# An antibody Fv against a DUF1488 family protein

The target was a DUF1488 family protein from an unclassified Caballeronia, possibly a single domain of it.

Target sequence: MELPINQPPLRLTKRGVEFSVMRNNQSIACVMKIEALQQFFWLEPSAADQRILRCFLDGRARIFAVAERKTPICSDNSILLTAKDFRRH

Starting Fv, with heavy (HC) and light (LC) chains each numbered sequentially: VH: QVQLQESGPGLVAPSQSLSITCTVSGFSHTSNADNWVRQPPGKGLEWLGMILSDGYEGYNSALKSRLSISKDNSKSQVFLKMNSLHTDDTARYYCARGESPVLEYWGQGTTLTVSS VL: DIVLTQSPASLSASVGETVTITCRASGNVNNKFAWYQQKQGKSPQLLVYSADELADGVPSRFSGSGSGTQYSLKINSLQPEDFGSYYCQHFYDFPRTFGGGTKLEIK

Folding the sequences together gives this model.
Amino acid sequence: MELPINQPPLRLTKRGVEFSVMRNNQSIACVMKIEALQQFFWLEPSAADQRILRCFLDGRARIFAVAERKTPICSDNSILLTAKDFRRH
Amino acid sequence: QVQLQESGPGLVAPSQSLSITCTVSGFSHTSNADNWVRQPPGKGLEWLGMILSDGYEGYNSALKSRLSISKDNSKSQVFLKMNSLHTDDTARYYCARGESPVLEYWGQGTTLTVSS
Amino acid sequence: DIVLTQSPASLSASVGETVTITCRASGNVNNKFAWYQQKQGKSPQLLVYSADELADGVPSRFSGSGSGTQYSLKINSLQPEDFGSYYCQHFYDFPRTFGGGTKLEIK
Repeated sequence: MELPINQPPLRLTKRGVEFSVMRNNQSIACVMKIEALQQFFWLEPSAADQRILRCFLDGRARIFAVAERKTPICSDNSILLTAKDFRRH
Repeated sequence: QVQLQESGPGLVAPSQSLSITCTVSGFSHTSNADNWVRQPPGKGLEWLGMILSDGYEGYNSALKSRLSISKDNSKSQVFLKMNSLHTDDTARYYCARGESPVLEYWGQGTTLTVSS
Repeated sequence: DIVLTQSPASLSASVGETVTITCRASGNVNNKFAWYQQKQGKSPQLLVYSADELADGVPSRFSGSGSGTQYSLKINSLQPEDFGSYYCQHFYDFPRTFGGGTKLEIK
């Protein structure tokens, strides 16, 4: 029994924006902190949920690239993306 | 490298409208914002507004009723329109772009003089 | 609107001196904060972002610091090319605003 995972859903929770990336045919759970969107992606404070999700989707290419670079390690854990992960240096 | 260049009318009479164009080379569909900033002669910088890559707009509160920002992605152009010009609107007008929420790339600016 | 009060408005200093420019925000901007340099007759250039991160190509004699409502730009060992105007900006909320500027002049 096999389920295709082509477009994992986005979910906004108190932890941040929940999403998934694929690595070696395995789904890795990720959370993007709202602070990272505010610091590096043009999000204002007190933005409504729909504005937050639009901001994430508009920035998804850069967010997914950072998430994929952060996942070279072992365990079947989740990945937390914080503002620190988007600093240049 | 991203480059920006403003073009505008130079001289406009009071009560008329301003239209300035920013042409952006290196345009991308990634998350970014194109901003307008002005600087009256000998004065500081004033943020006017912006348009995001997803179309979200933000404006200076004091000027919002007179400002409009739009873009044409097929021409890599961003537009500033300002109605009901005053002599106080005399300034150098810059466009600036950022992928982060700061102004990373600036045009050379174009001077607008509002005078009868 | 968040107002940025920048001080001093002007400052005279000699090459080799260390100077500090300050910026106070009327509300907490949570390090959503930047500094720009503008040399006479030129466009502004990004100097510091995220309160304390130098933009590419900015010499290490520049440093940004602060949190909450209080932010500073420090320039160690001033060089001739450092004279000009400096502006702080927040990007916490809309509208964005700039400080009033600091003109740094050679003494």

All structures and binding effects here were computed rather than measured, and may be mistaken.

## Trial 1

The variant with K to R at LC position 32 and F to D at LC position 94 behaved as an improved binder in the prediction. In CDR-L1, the lysine had formed a salt bridge with target E35 and a hydrogen bond with Q39. Arginine, with its broader array of donors, instead bonded to the E35 backbone and Q38. In CDR-L3, the aspartate gave up the phenylalanine's contact with target E44. Neither mutation could be credited alone, and both passed into the parent, the best design so far.

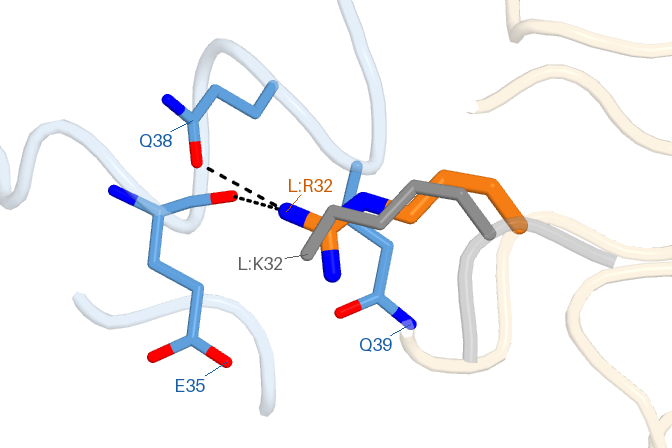
LC K to R at position 32 beside target E35, Q38 and Q39, with the old side chain gray, the new one orange and target residues blue. These views use one predicted model apiece and draw its polar contacts as dashes; the discussion ignores those that don't recur across predictions.

## Trial 2

With F to Y at LC position 91, predicted affinity declined. The CDR-L3 phenylalanine had rested against target W42, whereas tyrosine only grazed Q39, and HC S100 lost its hydrogen bond to target R62. The added hydroxyl was probably hard to accommodate beside the tryptophan. The parent was kept.

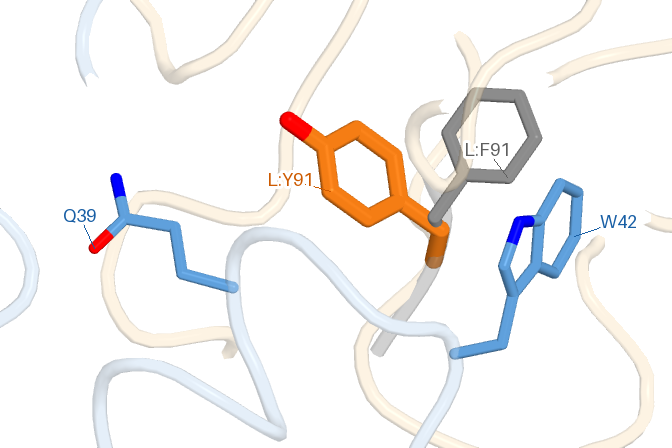
LC F to Y at position 91, with target Q39 and W42.

## Trial 3

A to T at HC position 33, together with S to Y at HC position 53, rendered the binder far less potent in the model. The small CDR-H1 alanine had fitted against target W42, and the CDR-H2 serine had hydrogen-bonded to target D58. The variant could not be placed reliably on the target, so its contacts were unknown. Either larger side chain may have caused crowding, and both were dropped.

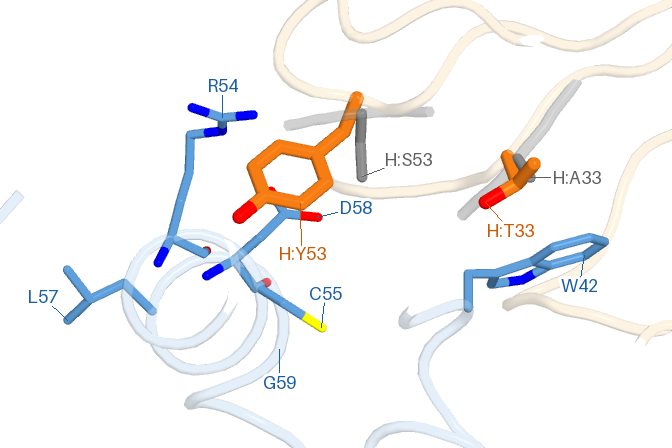
HC S to Y at position 53 and A to T at position 33, laid onto the parent's pose near target W42, R54 and D58.

## Trial 4

M to I at HC position 50 and S to Y at HC position 100 gave a worse predicted binder. Isoleucine preserved the methionine's contact with target W42. In CDR-H3, tyrosine reached target R88 and the F86 backbone, but lay against R62 without the serine's hydrogen bond to it. The wider reach may not have repaid that loss, although the branched isoleucine could also have been responsible. Neither was retained.

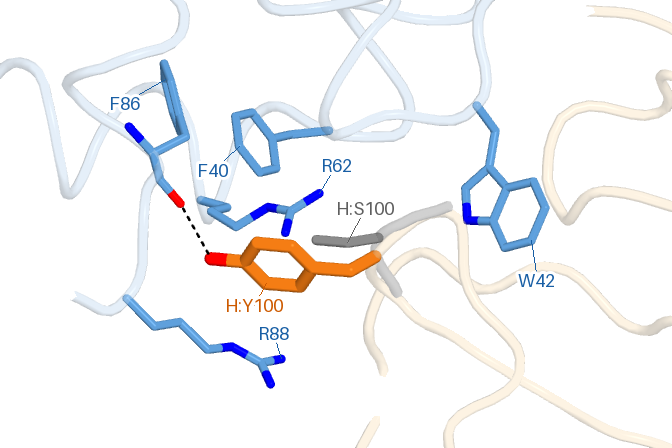
HC S to Y at position 100, with target F40, W42, R62, F86 and R88.

## Trial 5

For modelled binding, R to F at LC position 32 with Y to H at LC position 92 was harmful. Phenylalanine still lay against target Q38 and Q39, but could not donate the arginine's hydrogen bonds to E35 and Q38. The smaller histidine largely lost the tyrosine's contact with target P45. Either loss could have mattered, and the parent stood.

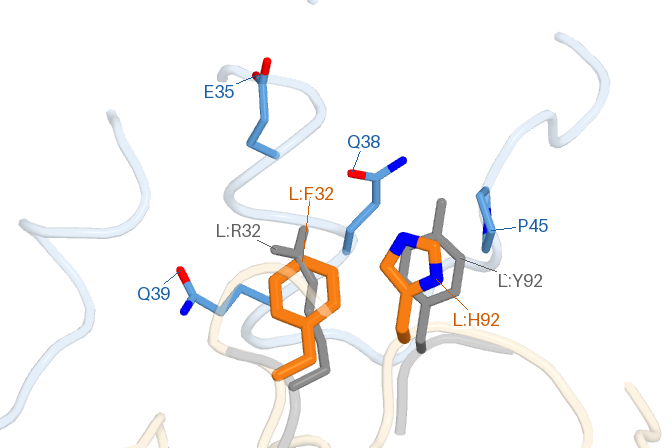
LC R to F at position 32 and Y to H at position 92, with target E35, Q38, Q39 and P45.

## Trial 6

The binder carrying N to Y at HC position 32 was predicted to outperform the parent. In CDR-H1, asparagine had only brushed target D58, and tyrosine was similarly marginal to D58 and W42. Elsewhere, HC E99 traded a backbone hydrogen bond to target R62 for close packing. These contacts did not explain the gain. The variant became the parent.

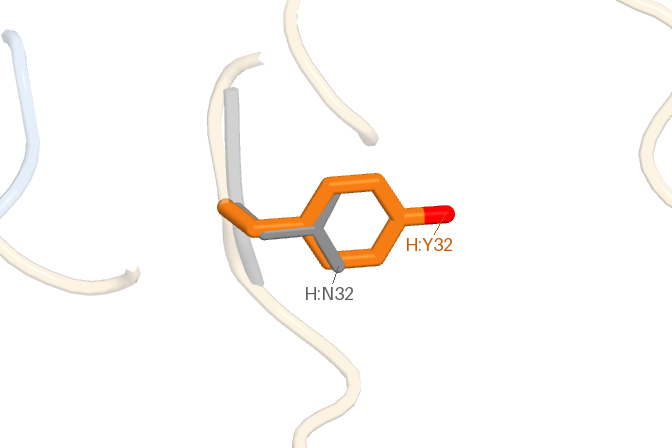
HC N to Y at position 32, with no target residue near enough to be drawn.

## Trial 7

The variant with S to A at HC position 100 and Y to D at LC position 49 behaved as a severely compromised binder in the model. Alanine kept the backbone bond to target W42 but lacked a hydroxyl for R62. The framework aspartate formed a salt bridge with target R88, which the tyrosine had hardly reached. However, LC R32 lost its packing against target Q38 and Q39, as did LC F91 against W42. The new charge pair evidently could not offset the losses, and both mutations were discarded.

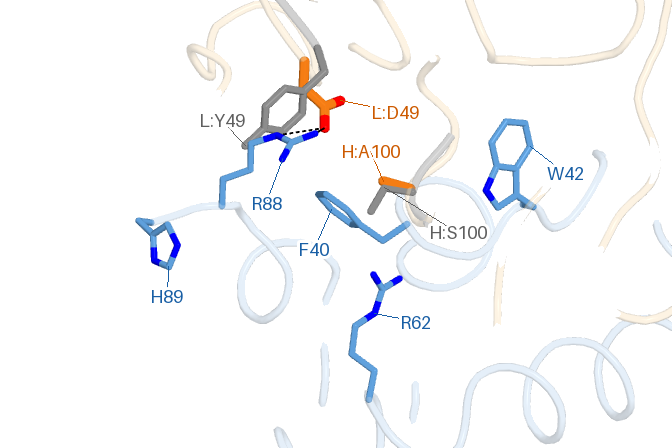
HC S to A at position 100 and LC Y to D at position 49, with target W42, R62 and R88.

## Trial 8

With G to S at HC position 98, computed affinity held roughly steady. Both residues hydrogen-bonded to target W42 through the backbone, so this CDR-H3 site appeared to tolerate a small side chain without profiting from it. Glycine stayed.

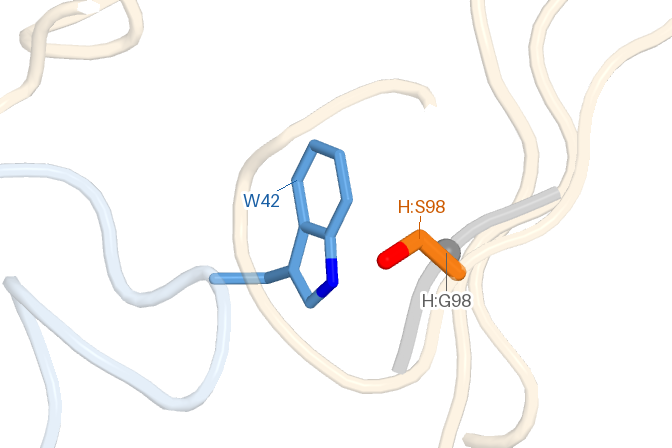
HC G to S at position 98, with target W42.

## Trial 9

G to E at HC position 98, combined with S to P at HC position 100, left the binder much less potent in the prediction. Glutamate lay against target W42 and hydrogen-bonded to it, replacing the glycine's backbone bond. Proline, which has neither an amide hydrogen nor a hydroxyl, lost the serine's bonds to target W42 and R62. HC M50 and E99 also lost contacts with W42, suggesting a disturbed fit around the tryptophan. The parent was unchanged.

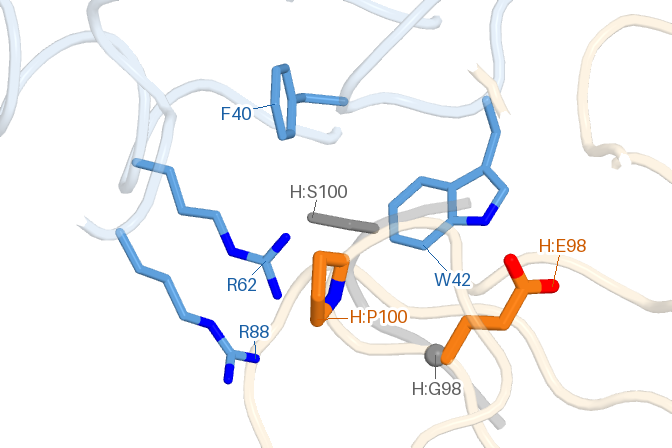
HC S to P at position 100 and G to E at position 98, with target F40, W42, R62 and R88.

## Trial 10

G to A at HC position 58 brought no clear change in predicted binding. Neither residue made lasting contact with the target from this CDR-H2 site, and small shifts elsewhere apparently had little net effect. The mutation was set aside.

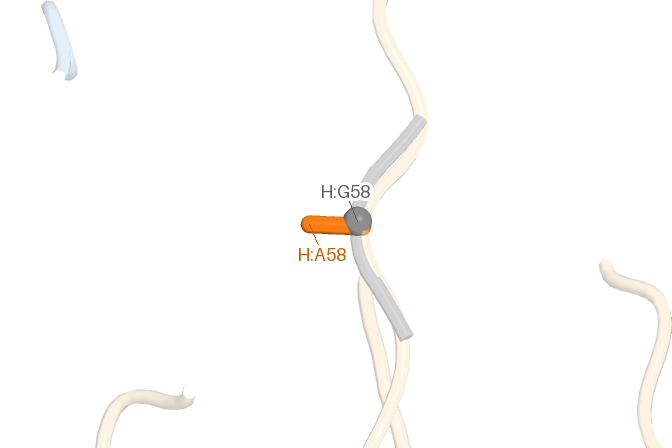
HC G to A at position 58, with no target residue within drawing range.

## Trial 11

For computed binding, G to E at HC position 98 with R to Y at LC position 96 was very harmful. LC position 96 stayed at the fringe of target W42 with either residue. Glutamate again pressed against W42, and, as in trial 9, HC M50 lost contact with that ring and HC S31 with target D58. The recurrence suggested that glutamate was too large or too charged for the site, although it was never tested alone. Both mutations were dropped.

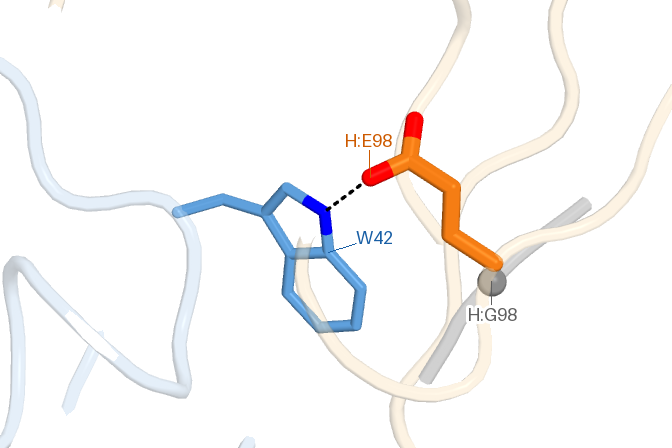
HC G to E at position 98, with target W42.

## Trial 12

The binder carrying G to A at HC position 58 and V to P at HC position 102 outperformed the parent in the model. Alanine remained out of contact, and proline, like valine, only skimmed target W42. HC G98 and S100 lost their backbone bonds to W42, while S100 gained a hydrogen bond to the target F40 backbone and HC Y56 one to target E44. Since the alanine alone had been neutral, proline was the likelier cause, perhaps by restraining CDR-H3 in a favorable shape. Both were carried forward.

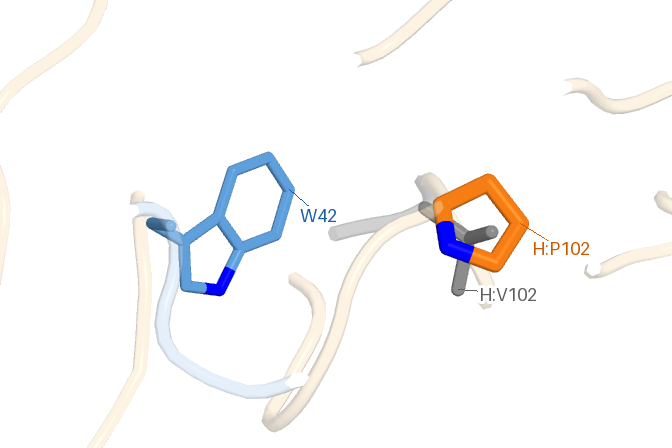
HC V to P at position 102, with target W42.

## Trial 13

The variant with P to T at HC position 101 behaved as a badly compromised binder in the prediction. Proline had nestled against target F40 and W42, and with threonine no dependable complex emerged. A polar, more flexible residue probably suited this aromatic surface poorly. Proline was kept.

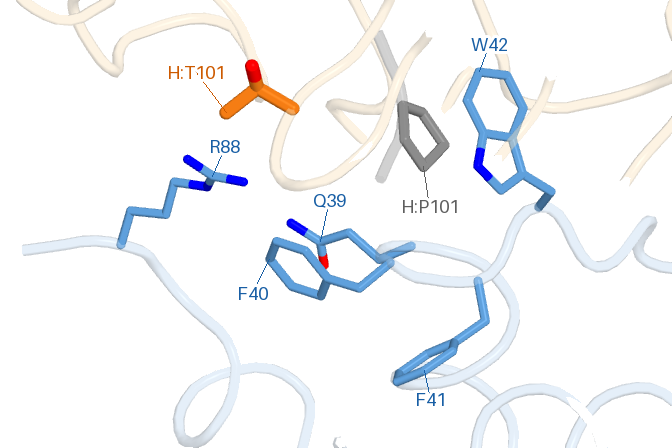
HC P to T at position 101, laid onto the parent's pose near target F40, F41 and W42.

## Trial 14

With P to M at HC position 101, predicted affinity fell sharply. Methionine offered a nonpolar partner for target F40 and W42, yet the binding mode was again uncertain. Together with the threonine result, this suggested that the site depended on proline's compact ring or backbone restraint, beyond hydrophobicity alone. The parent stood.

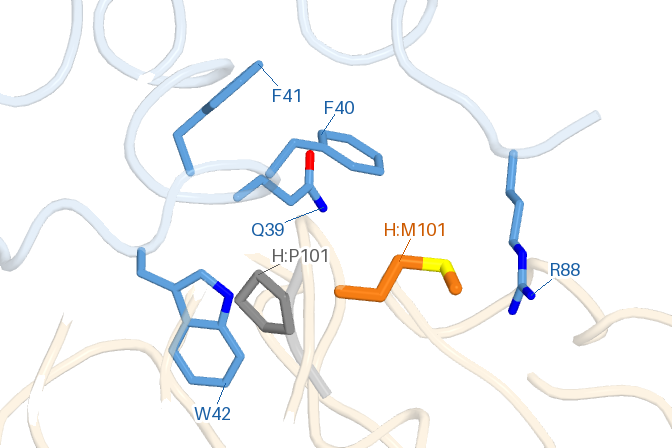
HC P to M at position 101, with target F40, F41 and W42.

## Trial 15

E to D at HC position 99 with D to F at LC position 93 made the binder less potent in the model. The shorter aspartate kept the backbone bonds to target W42 and R62, but lost the glutamate's salt bridge and packing with R62. At LC position 93, both residues touched target P45. Insufficient reach toward R62 was a plausible cause, though not an isolated one. Neither mutation was kept.

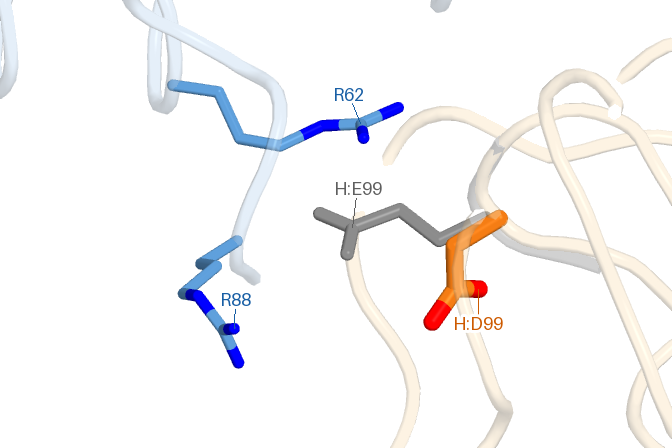
HC E to D at position 99, with target R62 and R88.

## Trial 16

T to I at HC position 30 and S to T at HC position 100 gave a much worse predicted binder. Position 30 remained peripheral to target D58, but neighboring HC S31 lost its hydrogen bond to that residue. At position 100, threonine still touched target F40 but lost the serine's hydrogen bonds to the F40 backbone and R62, perhaps because its methyl group misdirected the hydroxyl. The two effects could not be separated, and both mutations were dropped.

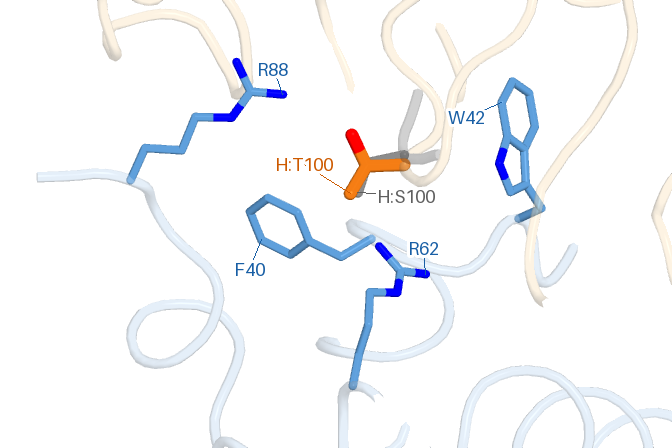
HC S to T at position 100, with target F40, W42, R62 and R88.

## The final design

The best design came from trial 12 and was predicted to bind far better than the starting Fv, with a confidently modelled interface. It carried N to Y at position 32, G to A at position 58 and V to P at position 102 in the HC, with K to R at position 32 and F to D at position 94 in the LC.

Final sequence: VH: QVQLQESGPGLVAPSQSLSITCTVSGFSHTSYADNWVRQPPGKGLEWLGMILSDGYEAYNSALKSRLSISKDNSKSQVFLKMNSLHTDDTARYYCARGESPPLEYWGQGTTLTVSS VL: DIVLTQSPASLSASVGETVTITCRASGNVNNRFAWYQQKQGKSPQLLVYSADELADGVPSRFSGSGSGTQYSLKINSLQPEDFGSYYCQHFYDDPRTFGGGTKLEIK

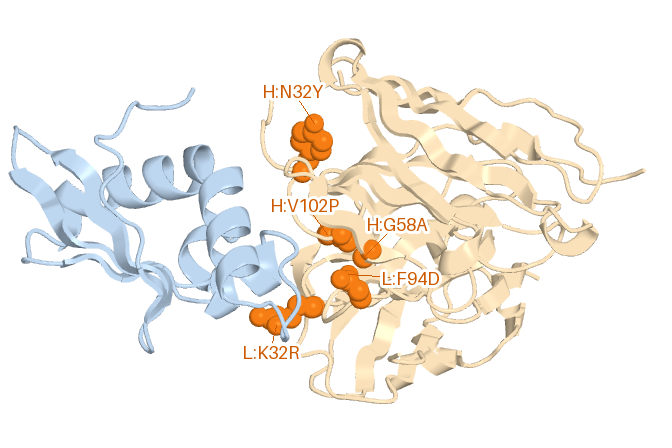
The final complex, with the target pale blue, the binder pale orange and side chains that differ from the start as orange spheres.

## What the target wants

The predictions favored a close, largely nonpolar fit around target W42, supplied by HC A33, M50, L52 and P101 and by LC F91. Single mutations gave the firmest evidence for proline at HC position 101 and phenylalanine at LC position 91. HC position 98 accepted glycine or serine. Tyrosine at HC position 32 and, probably, proline at HC position 102 helped despite little direct contact.

Around this core, the models favored polar side chains of matching reach. HC E99 and S100 engaged target R62, and every variant replacing either fared worse, though always with a second mutation present. HC S31 and S53 hydrogen-bonded to target D58, HC Y56 to E44 and LC R32 to the E35 backbone. The acidic HC D54, HC E104 and LC E53 paired with target R51, R88 and R87, respectively.

The predictions argued against replacing HC P101, adding a hydroxyl to LC F91 and, less certainly, placing glutamate at HC position 98 or enlarging HC positions 33 and 53 together. They also disfavored variants that gained peripheral contacts while giving up the fit around target W42 or the bonds to R62.